# Designing a minibinder against a peptidylprolyl isomerase

The site on this peptidylprolyl isomerase poses a mixed chemical problem. Aromatic and aliphatic side chains lie among charged residues and loops with exposed backbone, so a binder has to cover greasy surface while finding partners for the polar groups it takes out of water.

Target sequence: MDHNKRGFLATGAAFALSALAGTLAACSKPAPKKTEAKPAPVAAPAPPPPLPDTVTVSLQTTKGEIVILLEQKKAPITVANFLHYLDTHKFDGATFWRSLKDGKTGFVQAGASGLTYPPIAHELTKMTGLSHTDGVISMSRFAPGTATNEFTIMVGDNTYLDAGPKASDNEKLGYAAFGHVIKGMDVVHAILNGRIDKHTREGGWAGQMLAEPVVITKAVRVN

Starting minibinder, 63 residues: MEKIIVEINSTNGKDFYYQLVELYRKYKDDDNVIFRITFNGKEVDLTVKEVKELFKLMKKSPG

Predicted complex (target, then binder):
């Protein structure tokens, strides 16, 4: 095995992103103003309630609704980021654009185009206790720490995507699982089985690009 | 013969993939081409041979 092949695999791992920017929220300190003579004291605002362990969201798509339970307590960084995109309507008009089928297993991949919020720190499956089993939602990324808004939904078991022993450091960290589908796996299967674009017959995702991407028409929290 | 740099600059996997495949089709037979990939400010240079190896690694990868 040559130096060139080892160098190439090491180059792939060199996409690892150092954690950026998330620690720079130093401007969270408010500048208190003392003003005298309030007409009547109002009660101090109640402290915010503790965050719930899970949050349920709905992805309404041109093929139907997918309802997902997000594991906010187990994967708080990843869930907060996903909800930030959802709450600011960045997933409205986003698409499922890729389908990988590998026998009975595979995944569909979605994401928004346009401006992104800063990338997030990676939450490993061994730290969260989550695994890439059927219906799990997980972040897409190139290097660890480059995840923004692209995600996958698993069909069947894809536990090779969990953190664990692998040939490269990039692959050892796995992908950040953060919830699972509770309704609409039939919609996920319909996306998975969508017609494949003939344009991309070469390259690593050949045979995986959807000819008619499935549009997320609205993404919202479910009460 | 001087190296030709072709640049791919992206923040999402769909856009990155379409750019990479289009440039690969154009330059895959030219050993003097370097694919300069920038993603979220991180840069790597790949030869045509290295892009072919990257495609093998991508097949089952969610990004």
């Amino acid at each position: 095995m040559d130096h060139n092949k080892r160098g190439f695999l090491a180059t792939g791992a060199a996409f690892a992103l150092s954690a950026l920017a998330g620690t720079l929220a130093a401007c969270s300190k408010p500048a208190p103003k003392k003003t005298e003579a309030k007409p009547a004291p109002v009660a101090a605002p109640a402290p915010p309630p503790p965050l719930p362990d899970t949050v349920t969201v709905s992805l309404q798509t041109t093929k139907g609704e997918i309802v997902i339970l997000l594991e906010q307590k187990k994967a708080p960084i990843t869930v907060a980021n996903f909800l930030h995109y959802l709450d600011t309507h960045k997933f409205d008009g986003a698409t499922f654009w890729r389908s990988l089928k590998d026998g009975k297993t595979g995944f569909v991949q979605a994401g928004a185009s346009g401006l992104t919020y800063p990338p997030i720190a990676h939450e490993l499956t061994k730290m969260t206790g989550l695994s890439h089993t059927d219906g799990v939602i997980s972040m897409s990324r190139f290097a660890p720490g480059t995840a923004t808004n692209e995600f996958t939904i698993m069909v069947g078991d894809n536990t090779y995507l969990d953190a664990g022993p692998k040939a490269s450091d990039n692959e050892k960290l796995g992908y950040a699982a953060f919830g699972h589908v509770i309704k609409g796996m039939d919609v996920v299967h319909a996306i998975l089985n969508g017609r494949i674009d003939k344009h991309t017959r070469e390259g690593g995702w050949a045979g995986q690009m959807l000819a008619e991407p499935v549009v997320i028409t609205k993404a919202v929290r479910v009460n | 013969m001087e190296k030709i740099i072709v640049e791919i600059n992206s923040t999402n996997g769909k856009d990155f993939y379409y750019q990479l495949v289009e440039l690969y089709r154009k330059y895959k037979d030219d050993d003097n081409v370097i694919f300069r990939i920038t993603f979220n400010g991180k840069e790597v240079d790949l030869t045509v041979k290295e892009v072919k190896e990257l495609f093998k690694l991508m097949k089952k990868s969610p990004g």

All structures and effects on binding described here are computed rather than measured. Each trial mutates the baseline, the best design so far, and is compared with it.

## Trial 1: G13A, F16I and K59A

The combination G13A, F16I and K59A is predicted to be harmful. In binder helix 1, A13 meets target F142 but lacks the glycine's backbone hydrogen bond to target E150, while I16 loses the contact that the phenylalanine makes with F142. In helix 2, A59 keeps the backbone bond to target Q208. The pose shifts, and the helix 1 losses are plausible causes, though neither is tested alone.

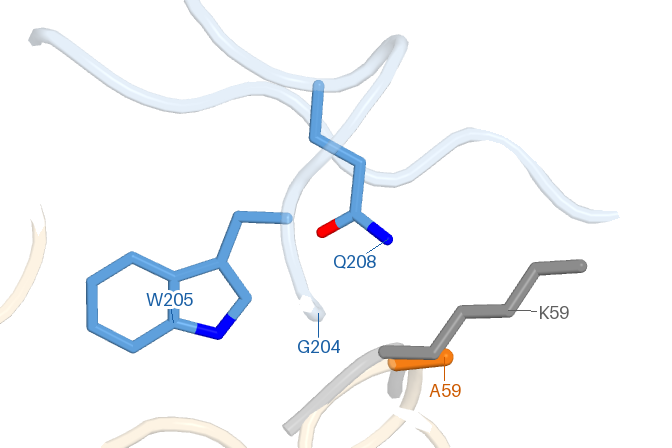
K59A near target G204, W205 and Q208, with the old side chain gray, the new one orange and target residues blue. Each close-up shows one of several predicted models, with close polar atoms joined by dashes; the text goes by what most predictions agree on, which may be fewer bonds.

## Trial 2: N12Q

N12Q is predicted to be harmless but brings no gain, so the baseline stays. The binder's loop asparagine only grazes target A112 and E150, whereas the longer glutamine hydrogen-bonds to the A112 backbone and rests against target T116. Losses elsewhere, including the contact of binder Y18 with target T200, may cancel the benefit.

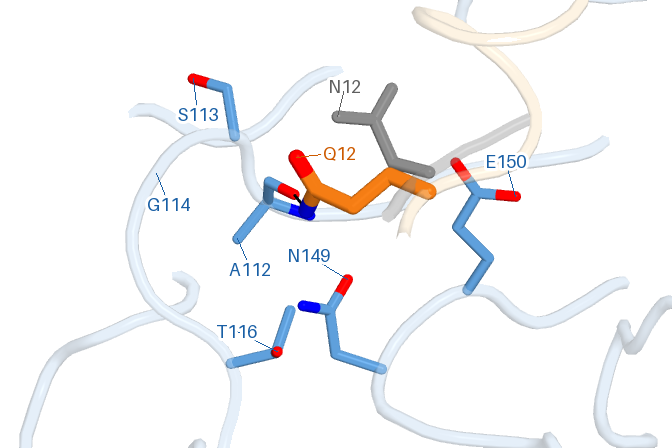
N12Q with target A112, T116 and E150.

## Trial 3: G13K, Y17L and R25N

With G13K, Y17L and R25N, all in helix 1, the design scores far below the baseline. It cannot be placed reliably on the target, so only the old contacts offer clues. Binder Y17 hydrogen-bonds to the backbone of target E202, W205 and A206, which a leucine side chain cannot do. Binder R25 forms a salt bridge with E202 that requires its charge, and a lysine may be too bulky for binder position 13. Any of these could contribute.

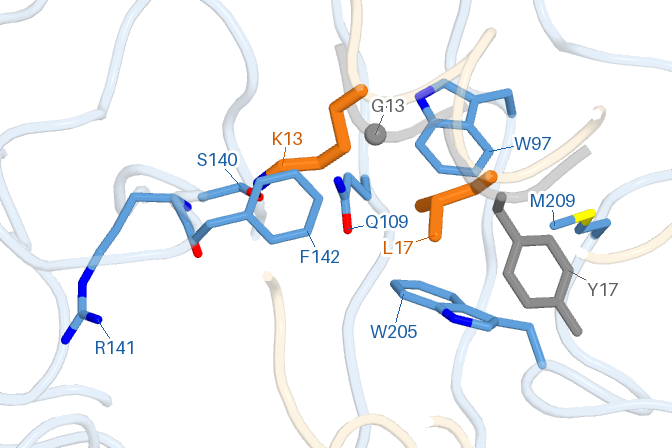
Y17L and G13K with target W97, F142, W205 and M209.

## Trial 4: F16T, L54F and P62V

F16T, L54F and P62V make a much poorer predicted binder, with no dependable bound arrangement. In the baseline, binder F16 touches target F142 and binder L54, in helix 2, touches target F8. P62, in the binder's tail, nestles among target F107, L161 and Y175 while its backbone bonds to target Q109 and S140. Proline's ring both supplies nonpolar surface and restrains the backbone, so valine may be a poor substitute, although its share of the loss is unknown.

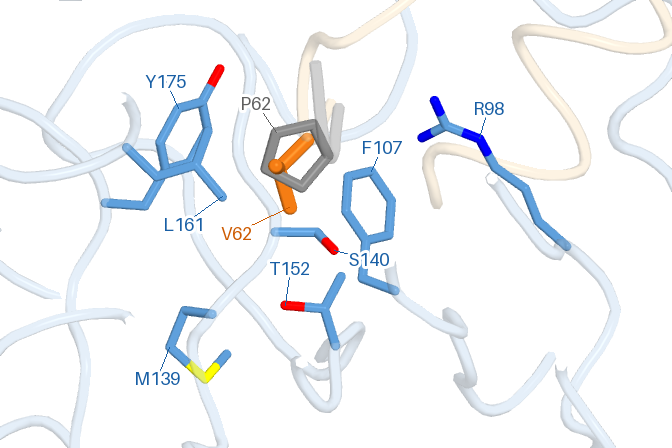
P62V with target F107, S140, L161 and Y175.

## Trial 5: K42I and M58V

The pair K42I and M58V underperforms in silico. Binder position 42, in strand 3, trades target L17 for target L20. In helix 2, V58 keeps methionine's contact and backbone bond with target W205 but no longer reaches target G204. Valine is shorter and less suited to a helix, which could explain part of the decline.

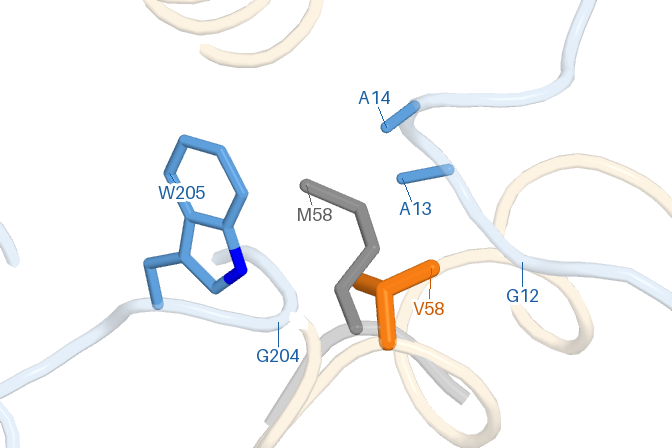
M58V with target G204 and W205.

## Trial 6: R36K and L57K

Together, R36K and L57K are predicted to be helpful, and both enter the baseline. Binder position 36, in strand 2, has no lasting target contact with either side chain. In helix 2, L57 lies against target L9, which K57 only brushes. Binder P62 gains contact with target S140, but the contacts at the mutated positions do not explain the improvement.

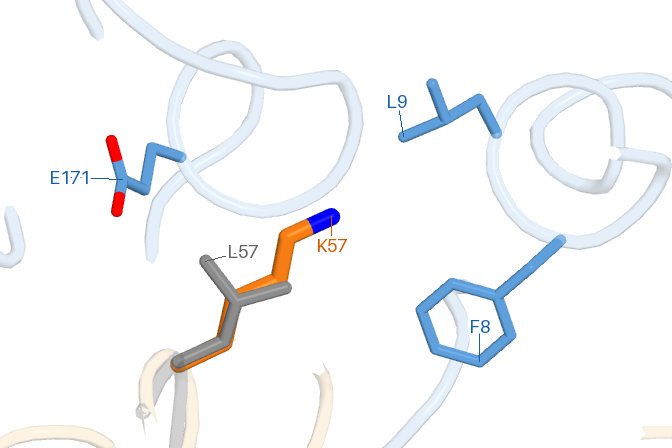
L57K with target F8, L9 and E171.

## Trial 7: E50T

E50T scores below the baseline and is dropped. The glutamate in binder helix 2 makes marginal contact with target K5, and threonine has no steady partner. Elsewhere, binder Y18 loses its hydrogen bond to target D197, and binder P62 its contact with target S140. Weaker charge attraction or a less stable helix could be responsible, but the local evidence is thin.

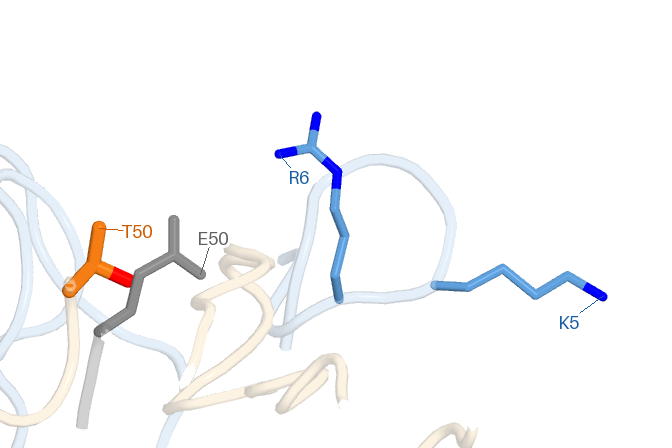
E50T with target K5 and R6.

## Trial 8: N40V

N40V outperforms the baseline in silico and is carried forward. The binder's loop asparagine hydrogen-bonds to the backbone of target T146 and touches both T146 and T148. Valine gives up that bond and sits against target P119 and T146. A proline ring and a threonine methyl group offer nonpolar surface, which probably suits valine better. Binder M58 also gains contact with target F142.

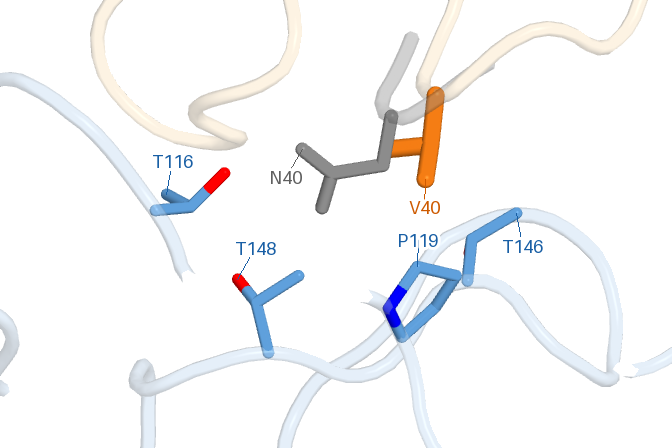
N40V with target P119, T146 and T148.

## Trial 9: T11D, V40L and K42E

Introducing T11D, V40L and K42E gives a poorer predicted binder. Binder loop position 11 remains at the fringe near target T116, and L40 keeps valine's partners, but E42 loses the lysine's contact with target T146. The pose shifts, and binder G13 loses its bond to target E150. Added negative charge or the larger leucine might be the cause.

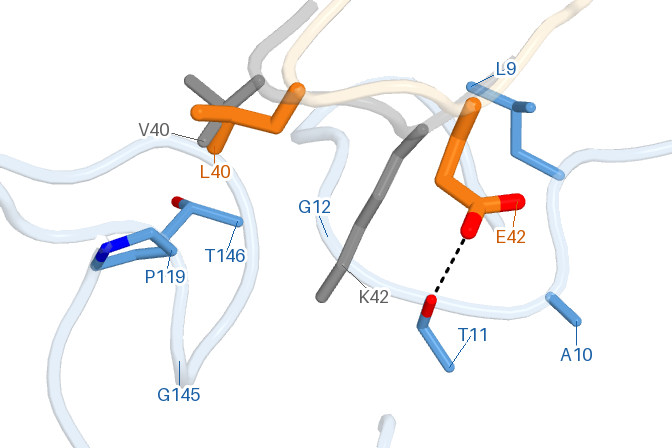
K42E and V40L with target P119, G145 and T146.

## Trial 10: T11N, N12D and G13S

T11N, N12D and G13S score about level with the baseline and are not adopted. Binder S13 keeps the backbone bond to target E150, adds a side-chain bond to it, and contacts target W97 and W205. Binder D12, however, loses the asparagine's bond to target A112 and puts a negative charge beside E150, while binder N11 stays peripheral. Gain and repulsion may offset each other.

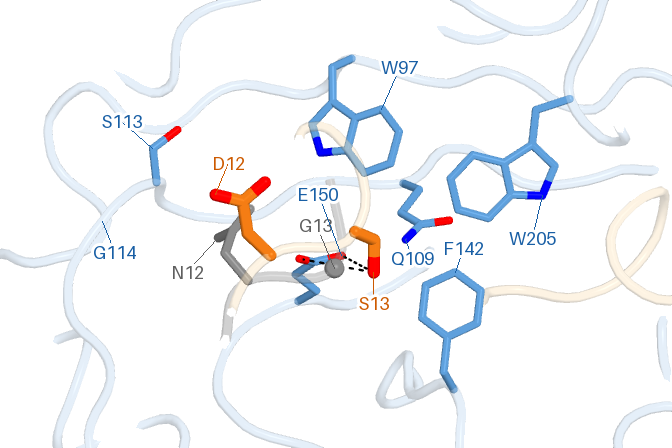
G13S and N12D with target W97, E150 and W205.

## Trial 11: N12T, K14G and K57R

The set N12T, K14G and K57R is predicted to be very harmful. Binder T12 lacks the bond to target A112, and G14 gives up the lysine's close contact with target W97 and its backbone bond to target E150. Binder position 57 has no steady partner before or after. The pose shifts, perhaps because glycine both removes contact surface and loosens the start of helix 1.

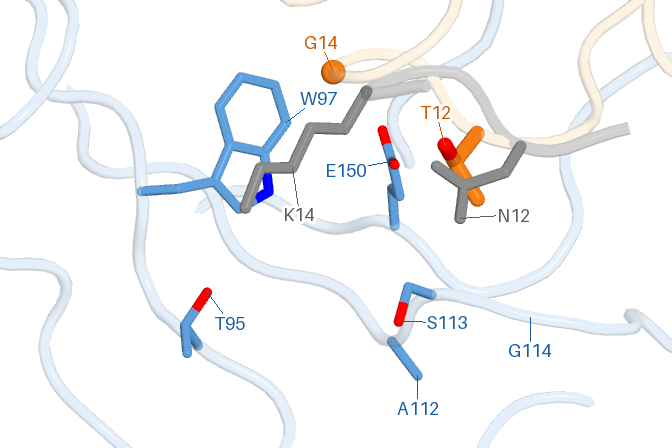
N12T and K14G with target W97, A112 and E150.

## Trial 12: T11N, G13S and V44E

T11N, G13S and V44E yield a better predicted binder, which becomes the baseline. Binder N11 hydrogen-bonds to target T116, which threonine only skims. S13 again adds a side-chain bond to target E150 and contacts target W97 and W205. Binder position 44, in strand 3, stays without a steady partner.

This design differs from that of trial 10 only in having N12 and E44. Avoiding repulsion with target E150 is an attractive explanation, but an indirect benefit from V44E cannot be excluded.

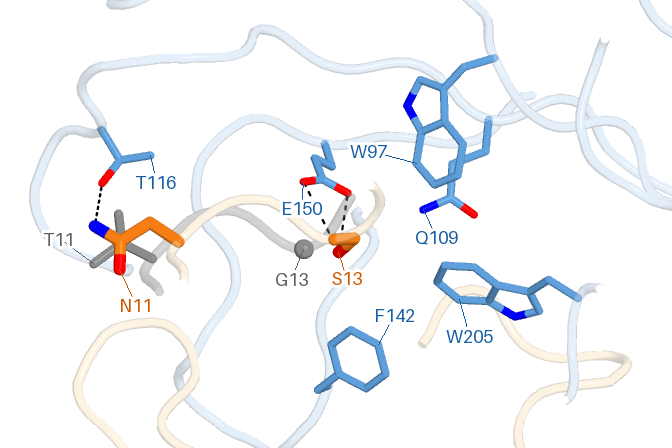
G13S and T11N with target W97, T116, E150 and W205.

## Trial 13: K42I

On its own, K42I underperforms in silico. The binder's lysine spans target A143 and T146, whereas isoleucine reaches only T146. A long, flexible side chain seems to fit this edge of the site, consistent with the earlier declines of combinations carrying isoleucine or glutamate here.

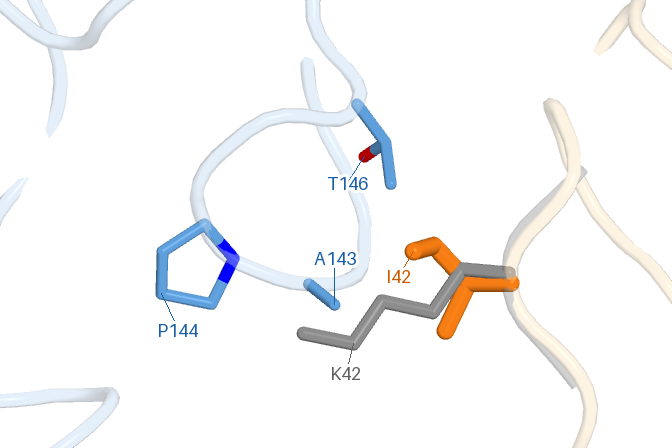
K42I with target A143, P144 and T146.

## Trial 14: Y18F

Y18F is predicted to be harmless, and the baseline is unchanged. In binder helix 1, either ring lies against target M209, and phenylalanine also meets target T200. The hydroxyl appears dispensable, which fits the disappearance of its bond to target D197 during the improvement in trial 8.

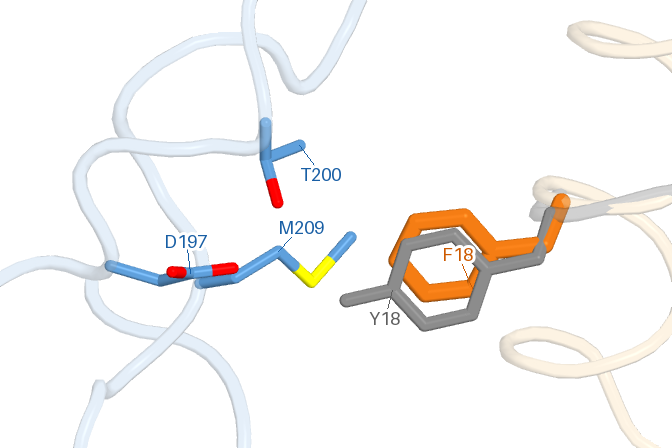
Y18F with target D197, T200 and M209.

## Trial 15: Y17A, R25L and G63Q

A design carrying Y17A, R25L and G63Q scores far below the baseline. Binder A17 touches target W97 and W205 but loses tyrosine's hydrogen bonds to the backbone of target E202, G204, W205 and A206. Binder L25 still meets E202, without the salt bridge. At the binder's end, Q63 gains backbone bonds to target R98, Q109 and W205, while its neighbor P62 loses its own bond to Q109. As in trial 3, positions 17 and 25 change together, so their importance is suggested but cannot be separated.

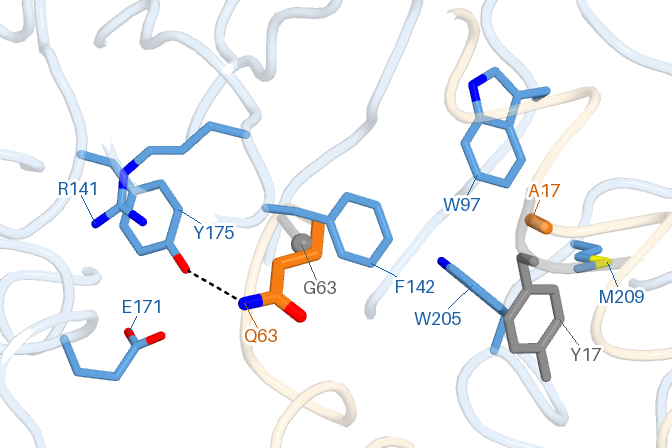
G63Q and Y17A with target W97, R141, F142, Y175 and W205.

## Trial 16: K42I and F55L

Pairing K42I with F55L is predicted to be harmful. Binder I42 again loses target A143. In helix 2, the F55 ring covers target G203 and G204, whereas L55 makes a backbone bond to G204 instead. The salt bridge from binder K28 to target E202 also disappears. Since K42I alone underperforms, the effect of F55L remains uncertain.

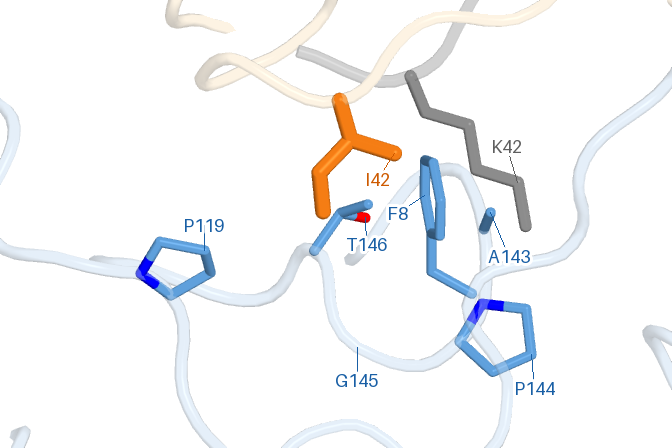
K42I with target P119, A143 and T146.

## Trial 17: E22D

E22D scores about the same as the baseline and is not kept. The glutamate in binder helix 1 has no steady partner, while aspartate forms a salt bridge with target R201. Ion pairs at an interface's rim often add little because water competes for both charges, which may be the case here.

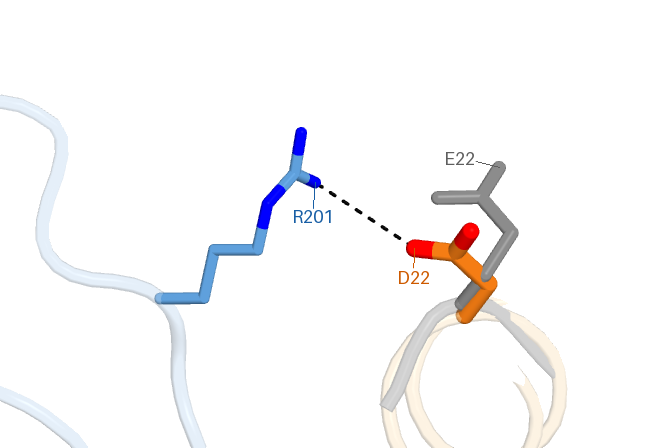
E22D with target R201.

## The final design

The best design is that of trial 12, carrying T11N, G13S, R36K, N40V, V44E and L57K. It scores far above the starting design, and its interface is predicted with confidence.

Final sequence: MEKIIVEINSNNSKDFYYQLVELYRKYKDDDNVIFKITFVGKEEDLTVKEVKELFKKMKKSPG

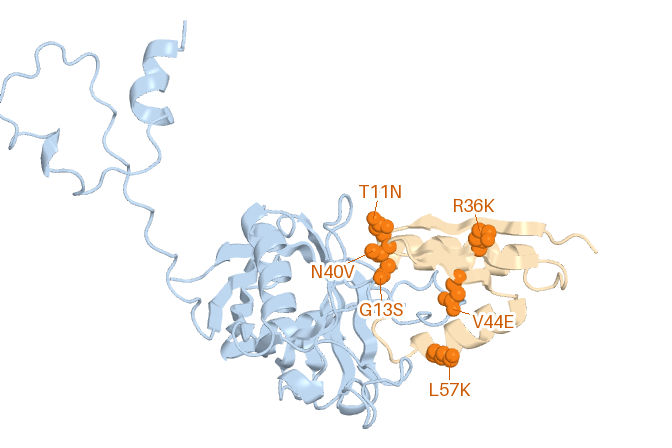
The final complex, with the target pale blue, the binder pale orange and side chains that differ from the start as orange spheres.

## What this target wants from a binder

The predictions favor a helix 1 that combines hydrogen bonding with nonpolar contact. A small polar S13 serves target E150, K14 lies against target W97, and aromatic F16 meets target F142. Binder Y17 bonds to the backbone of the target loop around W205, while positive R25 and K28 pair with target E202. Binder position 18 accepts tyrosine or phenylalanine, and just before the helix, neutral amides at 11 and 12 reach target T116 and A112.

Elsewhere, the favored binder places F55 and M58 against the target's G203 to W205 stretch, K60 beside target D102, and P62 among target F107, L161 and Y175. Much of this rests on modelled contacts and combined mutations. Single mutations give firmer support for a compact nonpolar V40 against target P119 and a long K42 across target A143 and T146. They also favor keeping binder E50, for reasons that are less clear.

The predictions disfavor isoleucine at binder position 42, along with combinations that replace K14, F16, Y17, R25 or P62, and they suggest caution with a negative charge beside target E150. They give little reward for simply adding a hydrogen bond or salt bridge at the rim, so a new contact is best judged together with whatever it displaces.